# Designing a minibinder for the Leptospira divalent ion tolerance protein

Target, the divalent ion tolerance protein from Leptospira: MEFEIEYVTVYTTFPSKAEAKETAKILVTEKLAACANLIDQMESIYVWNEQLEETTEVVCLLKTTMEKSEPLIQRIRDLHSYDIPCIVGWPILKGNPSYLDWIRKSL

Starting binder, 67 residues: QELPYSELVARFRRALKAANRRRRAARGEEPPPHRLSPEQERATEEFRRIAEAGDTEAMQRLIRALQ

Predicted complex (target, then binder):
Amino acid sequence: MEFEIEYVTVYTTFPSKAEAKETAKILVTEKLAACANLIDQMESIYVWNEQLEETTEVVCLLKTTMEKSEPLIQRIRDLHSYDIPCIVGWPILKGNPSYLDWIRKSL
Amino acid sequence: QELPYSELVARFRRALKAANRRRRAARGEEPPPHRLSPEQERATEEFRRIAEAGDTEAMQRLIRALQ
């Protein structure tokens, strides 16, 4: 299989740092993600009801395995305050082998 | 005491979203994808205060009031 994906980064955004930290701690503690990277003060620009809107959000990048990505996404949906949260998975095609091994061992 | 905090968070978030959907449906509105309504912000802040105080009965009342 030329494109077997073993590891996934799940990207999601939150309305506040408090919610992002709370959710990230739950996800890591439940072993759905090996780690979470939080980036505060991200600006979201989008059109809503024909108006250009700008909001501030917090980015959350979660490292996990392909096998855990679906239960991770579902758990984020359950914990998330938004009705339609941004939750997307990105395949990790290559990486530092010892770091990738650490992801699997952490789960 | 027997419900893990993570399940309490999930229950609260589910209840708040359902309540907000009912309110918006009555007004013909859709939820915005990148922000909370002021009502959601107030309820979320109340949830945090009750959780920090460890008041399990107040927490159950908050969640039931949303349903």

The site is largely acidic. The binder's first helix lies against the target helices bearing E19, E22, I26, R75 and L79. A long binder loop crosses the target's H80–I84 loop and the strands bearing Y46, W48, E53, T55 and E57, then leads into a second helix.

All structures and outcomes here are computed predictions, untested by experiment. Each mutant is compared with the parent sequence, meaning the best design so far.

## 1. H34→A/L36→H

In the binder's loop, H34 hydrogen-bonds to target T55, E57 and Y82, while L36 rests on target P15, S81 and Y82. Engineered into the parent sequence, the pair is predicted to loosen binding. A34 touches only target Y82, and H36 loses target S81. The missing hydrogen bonds may matter, though either change could be responsible.

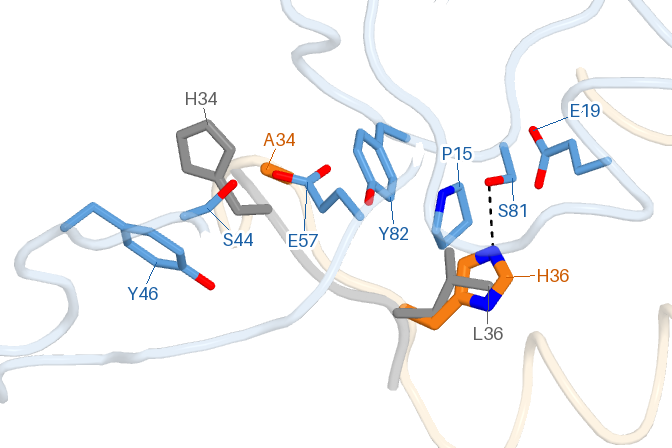
H34→A/L36→H near target P15, Y46, E57 and Y82, with old side chains gray, new ones orange and target residues blue. The close-ups each come from a single predicted structure, whose polar contacts are dashed; the discussion ignores those that don't recur across predictions.

## 2. Y5→F/R13→F

In the first helix, Y5 hydrogen-bonds to target E22, and R13 forms salt bridges with target E19 and E22. This mutant's predicted grip is looser than before. F5 makes no lasting contact, and F13 packs without polar bonds. Phenylalanine offers neither hydroxyl nor charge, which probably suits this acidic patch poorly.

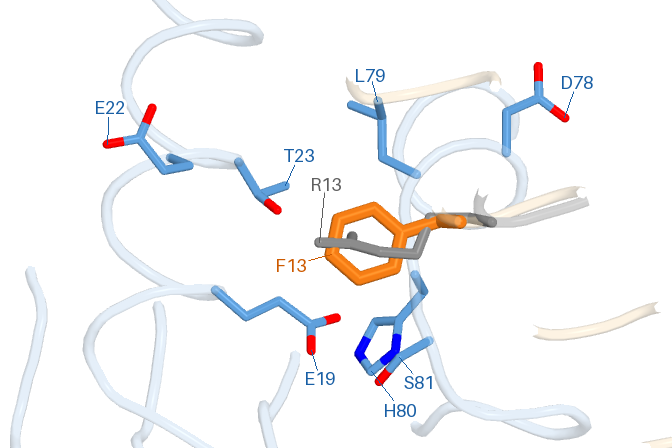
R13→F near target E19, E22, L79 and S81.

## 3. P31→T/Q40→F

The binder's loop residue P31 sits against target D83, and Q40, in the second helix, grazes target S81. The mutant is predicted to bind less avidly than the parent sequence. T31 only brushes target W48, and F40 finds no partner. Binder P33 gains backbone bonds but H34 loses its bond to target T55, suggesting an unhelpful shift of the loop.

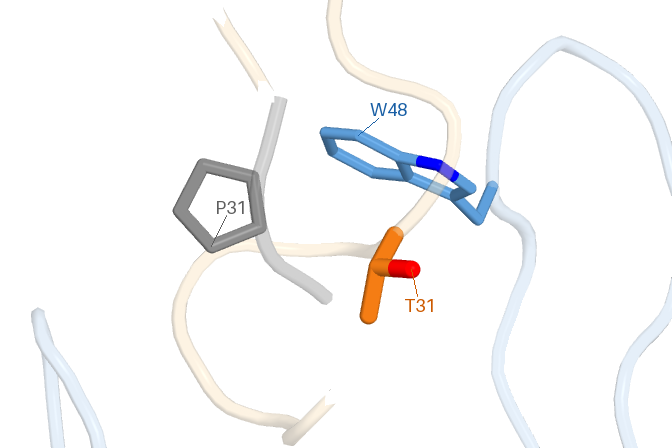
P31→T near target W48, with the old binder laid onto the new pose.

## 4. A10→L/F47→L

A10, in the first helix, lightly touches target R75, D78 and L79; F47, in the second, skims target E22. Relative to the parent sequence, this mutant is expected to bind worse. L10 packs against target L79 and L47 loses contact, while binder S6 and E7 lose their bonds to target R75. Added bulk may displace the first helix.

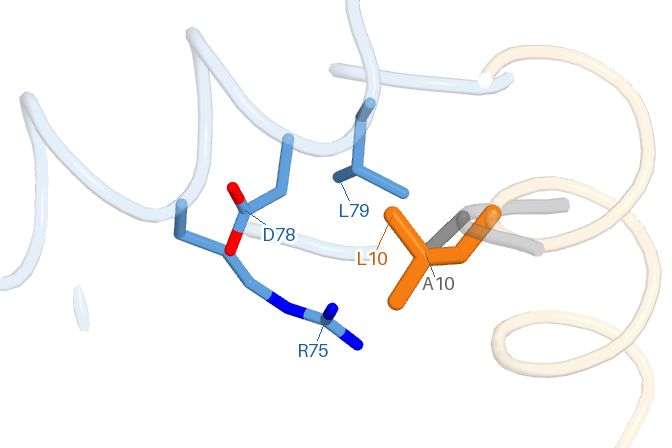
A10→L near target R75, D78 and L79.

## 5. V9→E

The first helix's V9 nestles against target E22, I26 and L79. Introducing glutamate loosens modelled binding. E9 puts negative charge beside target E22, which loses its bonds to binder Y5 and R13. Repulsion and lost hydrophobic packing are the likely causes.

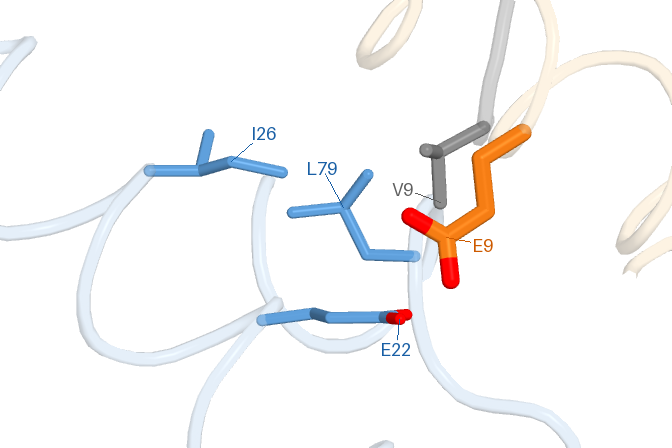
V9→E near target E22, I26 and L79.

## 6. R35→P/L36→P

In the binder's loop, R35 forms a salt bridge with target E53 and leans on target T55; L36 covers target P15, S81 and Y82. The predicted grip is far looser than before, and no reliable bound arrangement emerges. Consecutive prolines remove both side chains and restrict the backbone, plausibly distorting the loop.

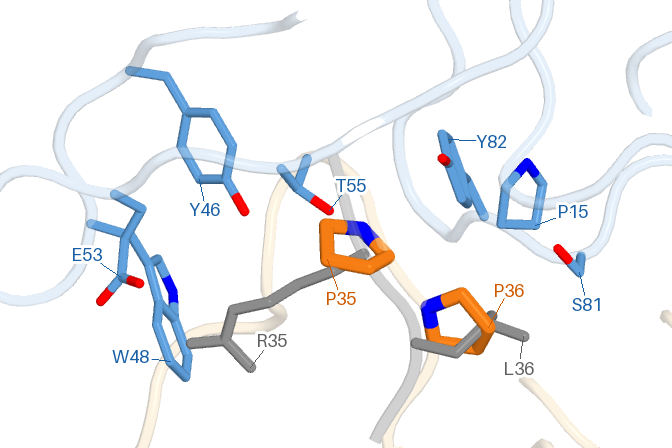
R35→P/L36→P near target P15, E53, T55 and Y82.

## 7. T44→I

T44, in the binder's second helix, has no consistent target contact. The mutant is predicted to bind more avidly, and it becomes the parent sequence. I44 only grazes target S81, so the contacts do not explain the gain. Isoleucine might help stabilize the binder's own fold.

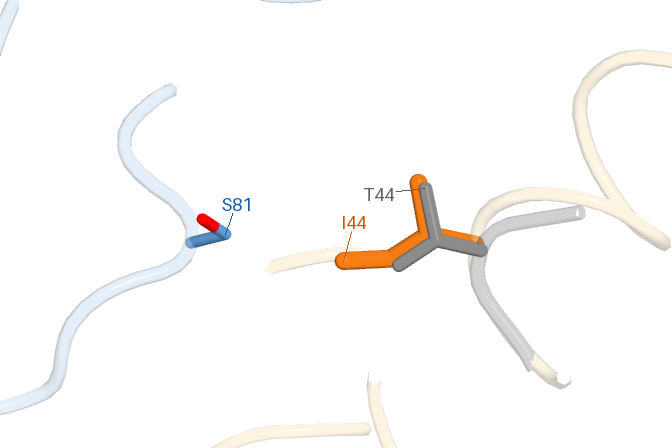
T44→I near target S81.

## 8. H34→N/L36→Q

The binder's H34 packs against target Y46 and bonds to target T55, E57 and Y82; L36 lies on target P15, S81 and Y82. Relative to the parent sequence, predicted binding is much worse. N34 bonds instead to the backbone of target I84 and C86, and Q36 adds a bond to target S81. These new bonds apparently cannot replace the loop's hold on the strands.

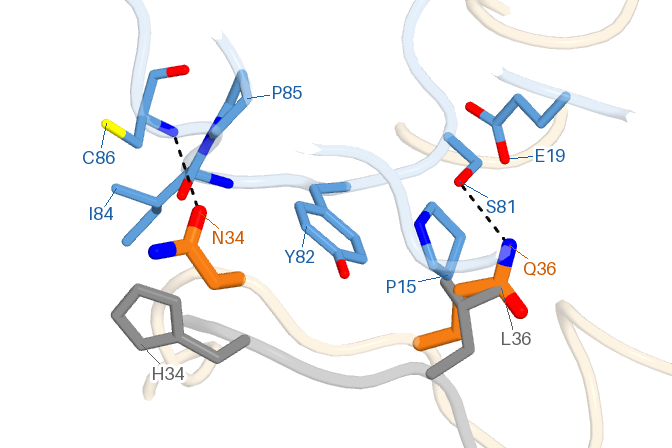
H34→N/L36→Q near target S81, Y82, I84 and C86.

## 9. V9→I/Q40→N

Binder V9 contacts target E22 and L79, while Q40 just reaches target S81. Together, the changes are predicted to loosen binding. I9 keeps valine's partners, N40 has none, and binder R21 loses its salt bridge to target D83. The larger I9 may nudge the helix, but its effect is not isolated.

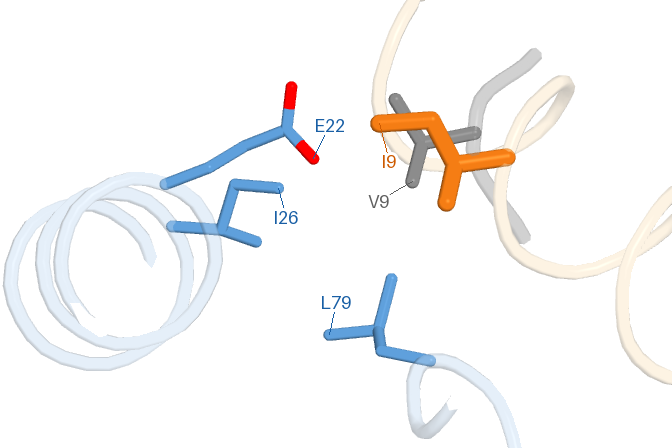
V9→I near target E22, I26 and L79.

## 10. P33→A

In the binder's loop, P33 lies against target W48. The mutant's computed grip is looser than before. A33 merely brushes target W48, Y82 and I84. Proline probably supplies both packing surface and a stiffness that alanine lacks.

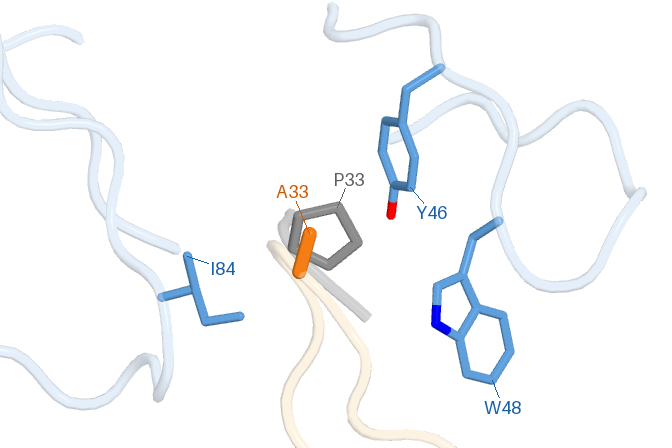
P33→A near target Y46, W48 and I84.

## 11. R35→L

Binder R35 pairs with target E53 and touches target T55. The mutant is expected to bind less avidly than the parent sequence. L35 still touches target T55, but the salt bridge disappears, as does binder H34's bond to T55. The charge pair likely helps position the loop.

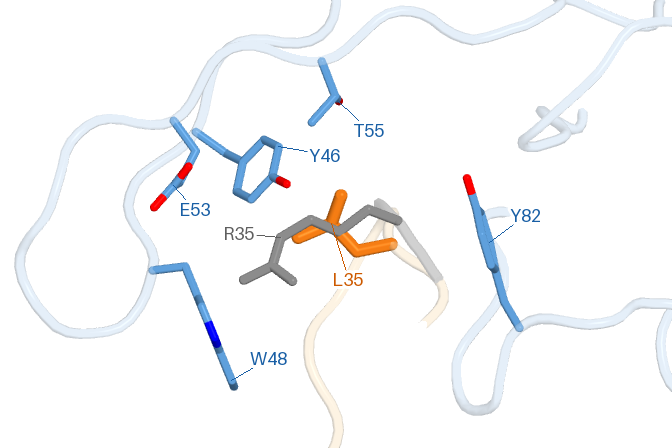
R35→L near target E53 and T55.

## 12. R21→K/H34→F

R21, in the first helix, pairs with target D83; the loop's H34 bonds to target T55, E57 and Y82. Relative to the parent sequence, this mutant is predicted to bind far worse, with no dependable placement on the target. Phenylalanine cannot make histidine's side-chain bond to target E57, a plausible cause, though K21 may contribute.

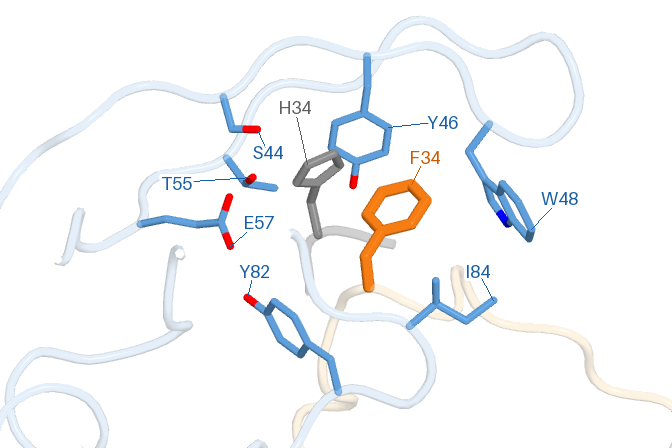
H34→F near target Y46, T55, E57 and Y82.

## 13. R13→K/P32→N

Binder R13 pairs with target E19 and E22 and bonds to the backbone of target L79; the loop's P32 touches target W48. The changes tighten predicted binding, and both enter the parent sequence. K13 keeps the bonds to target E19 and L79 and adds one to target S81. N32 hydrogen-bonds to target Y46 and E53 while still touching target W48. Either set of polar contacts could explain the gain.

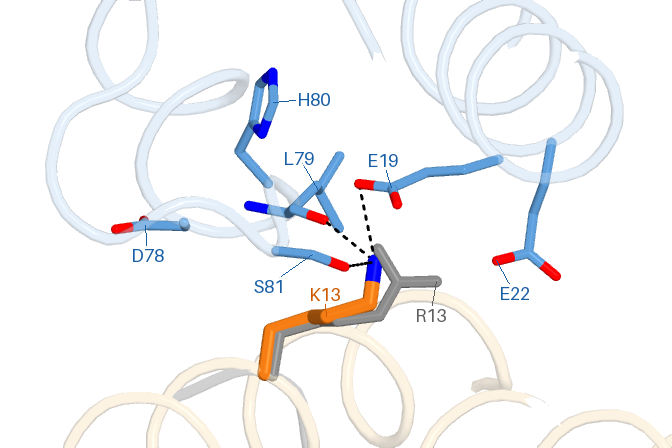
R13→K near target E19, E22, L79 and S81.

## 14. Q40→R/R48→W

In the second helix, Q40 now bonds to the backbone of target S81, and R48 skims target A18. The modelled grip is tighter than before, so both changes are carried forward. R40 retains the backbone bond and adds a salt bridge to target D83. Binder W48 covers target A18, E19 and E22 and hydrogen-bonds to E22. The new charge pair and broad ring may both help anchor this helix.

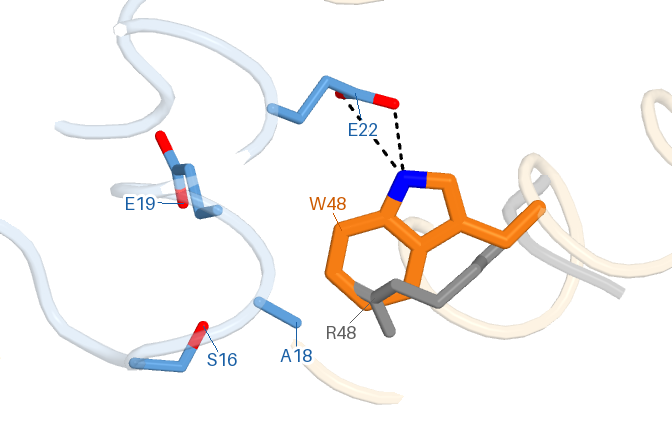
R48→W near target A18, E19 and E22.

## 15. N20→D/W48→R

N20, in the first helix, hydrogen-bonds to target D83, and the binder's W48 spans target A18, E19 and E22. The mutant is predicted to bind less avidly than the parent sequence. D20 loses contact, perhaps repelled by target D83, and R48 hardly reaches target A18. This fits a useful role for tryptophan without separating the two changes.

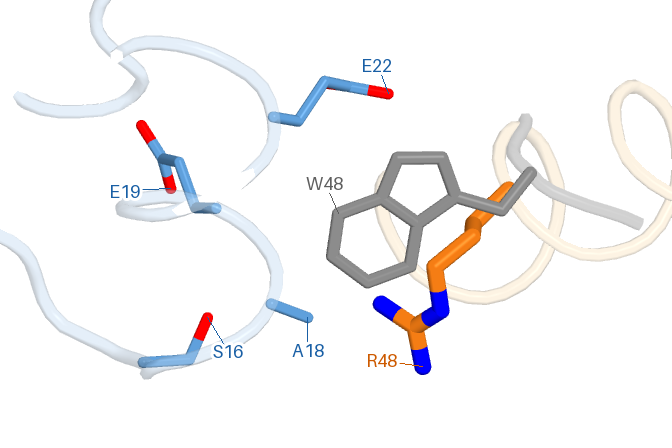
W48→R near target A18, E19 and E22.

## 16. E7→W

The first helix's E7 forms a salt bridge with target R75 but sits near the like-charged target E30. Relative to the parent sequence, the mutant is expected to bind much worse. W7 scarcely touches target R75, and binder K17 and W48 lose some packing. The salt bridge seems to outweigh the nearby repulsion, though tryptophan's bulk may also interfere.

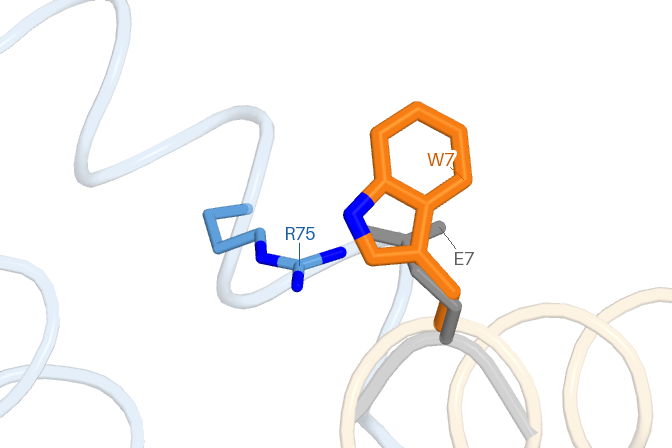
E7→W near target R75.

## What this target wants from a binder

The best design is mutant 14, which carries R13→K/P32→N/Q40→R/T44→I/R48→W. It is predicted to bind far better than the starting binder, with a confidently modelled interface.

Final sequence: QELPYSELVARFKRALKAANRRRRAARGEEPNPHRLSPERERAIEEFWRIAEAGDTEAMQRLIRALQ

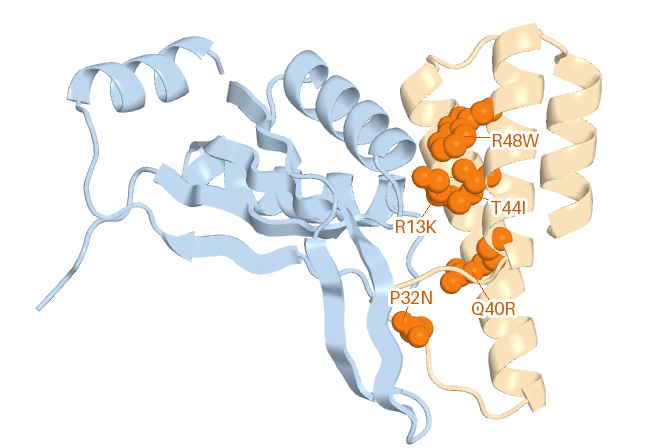
The final complex, with the target pale blue, the binder pale orange and side chains that differ from the start as orange spheres.

Along the binder's first helix, the predictions favor matched charges: glutamate at 7 for target R75 and lysine at 13 for target E19. They also favor compact V9 against target L79, and hydrogen bonds from Y5 to target E22 and N20 to target D83.

In the loop, they favor N32 and R35 facing target E53, rigid P33, H34 bonded to target E57, and L36 over target P15 and Y82. In the second helix, they favor I44, arginine at 40 for target D83, and tryptophan at 48 over target A18, E19 and E22. Many of these preferences rest on paired changes, so their individual contributions remain uncertain.

The predictions argue against placing acids beside target E22 or D83, trading salt bridges for hydrophobic side chains, and putting consecutive prolines at 35 and 36. Replacing H34 also looks risky, since every mutant that does so, always alongside another change, is predicted to bind worse.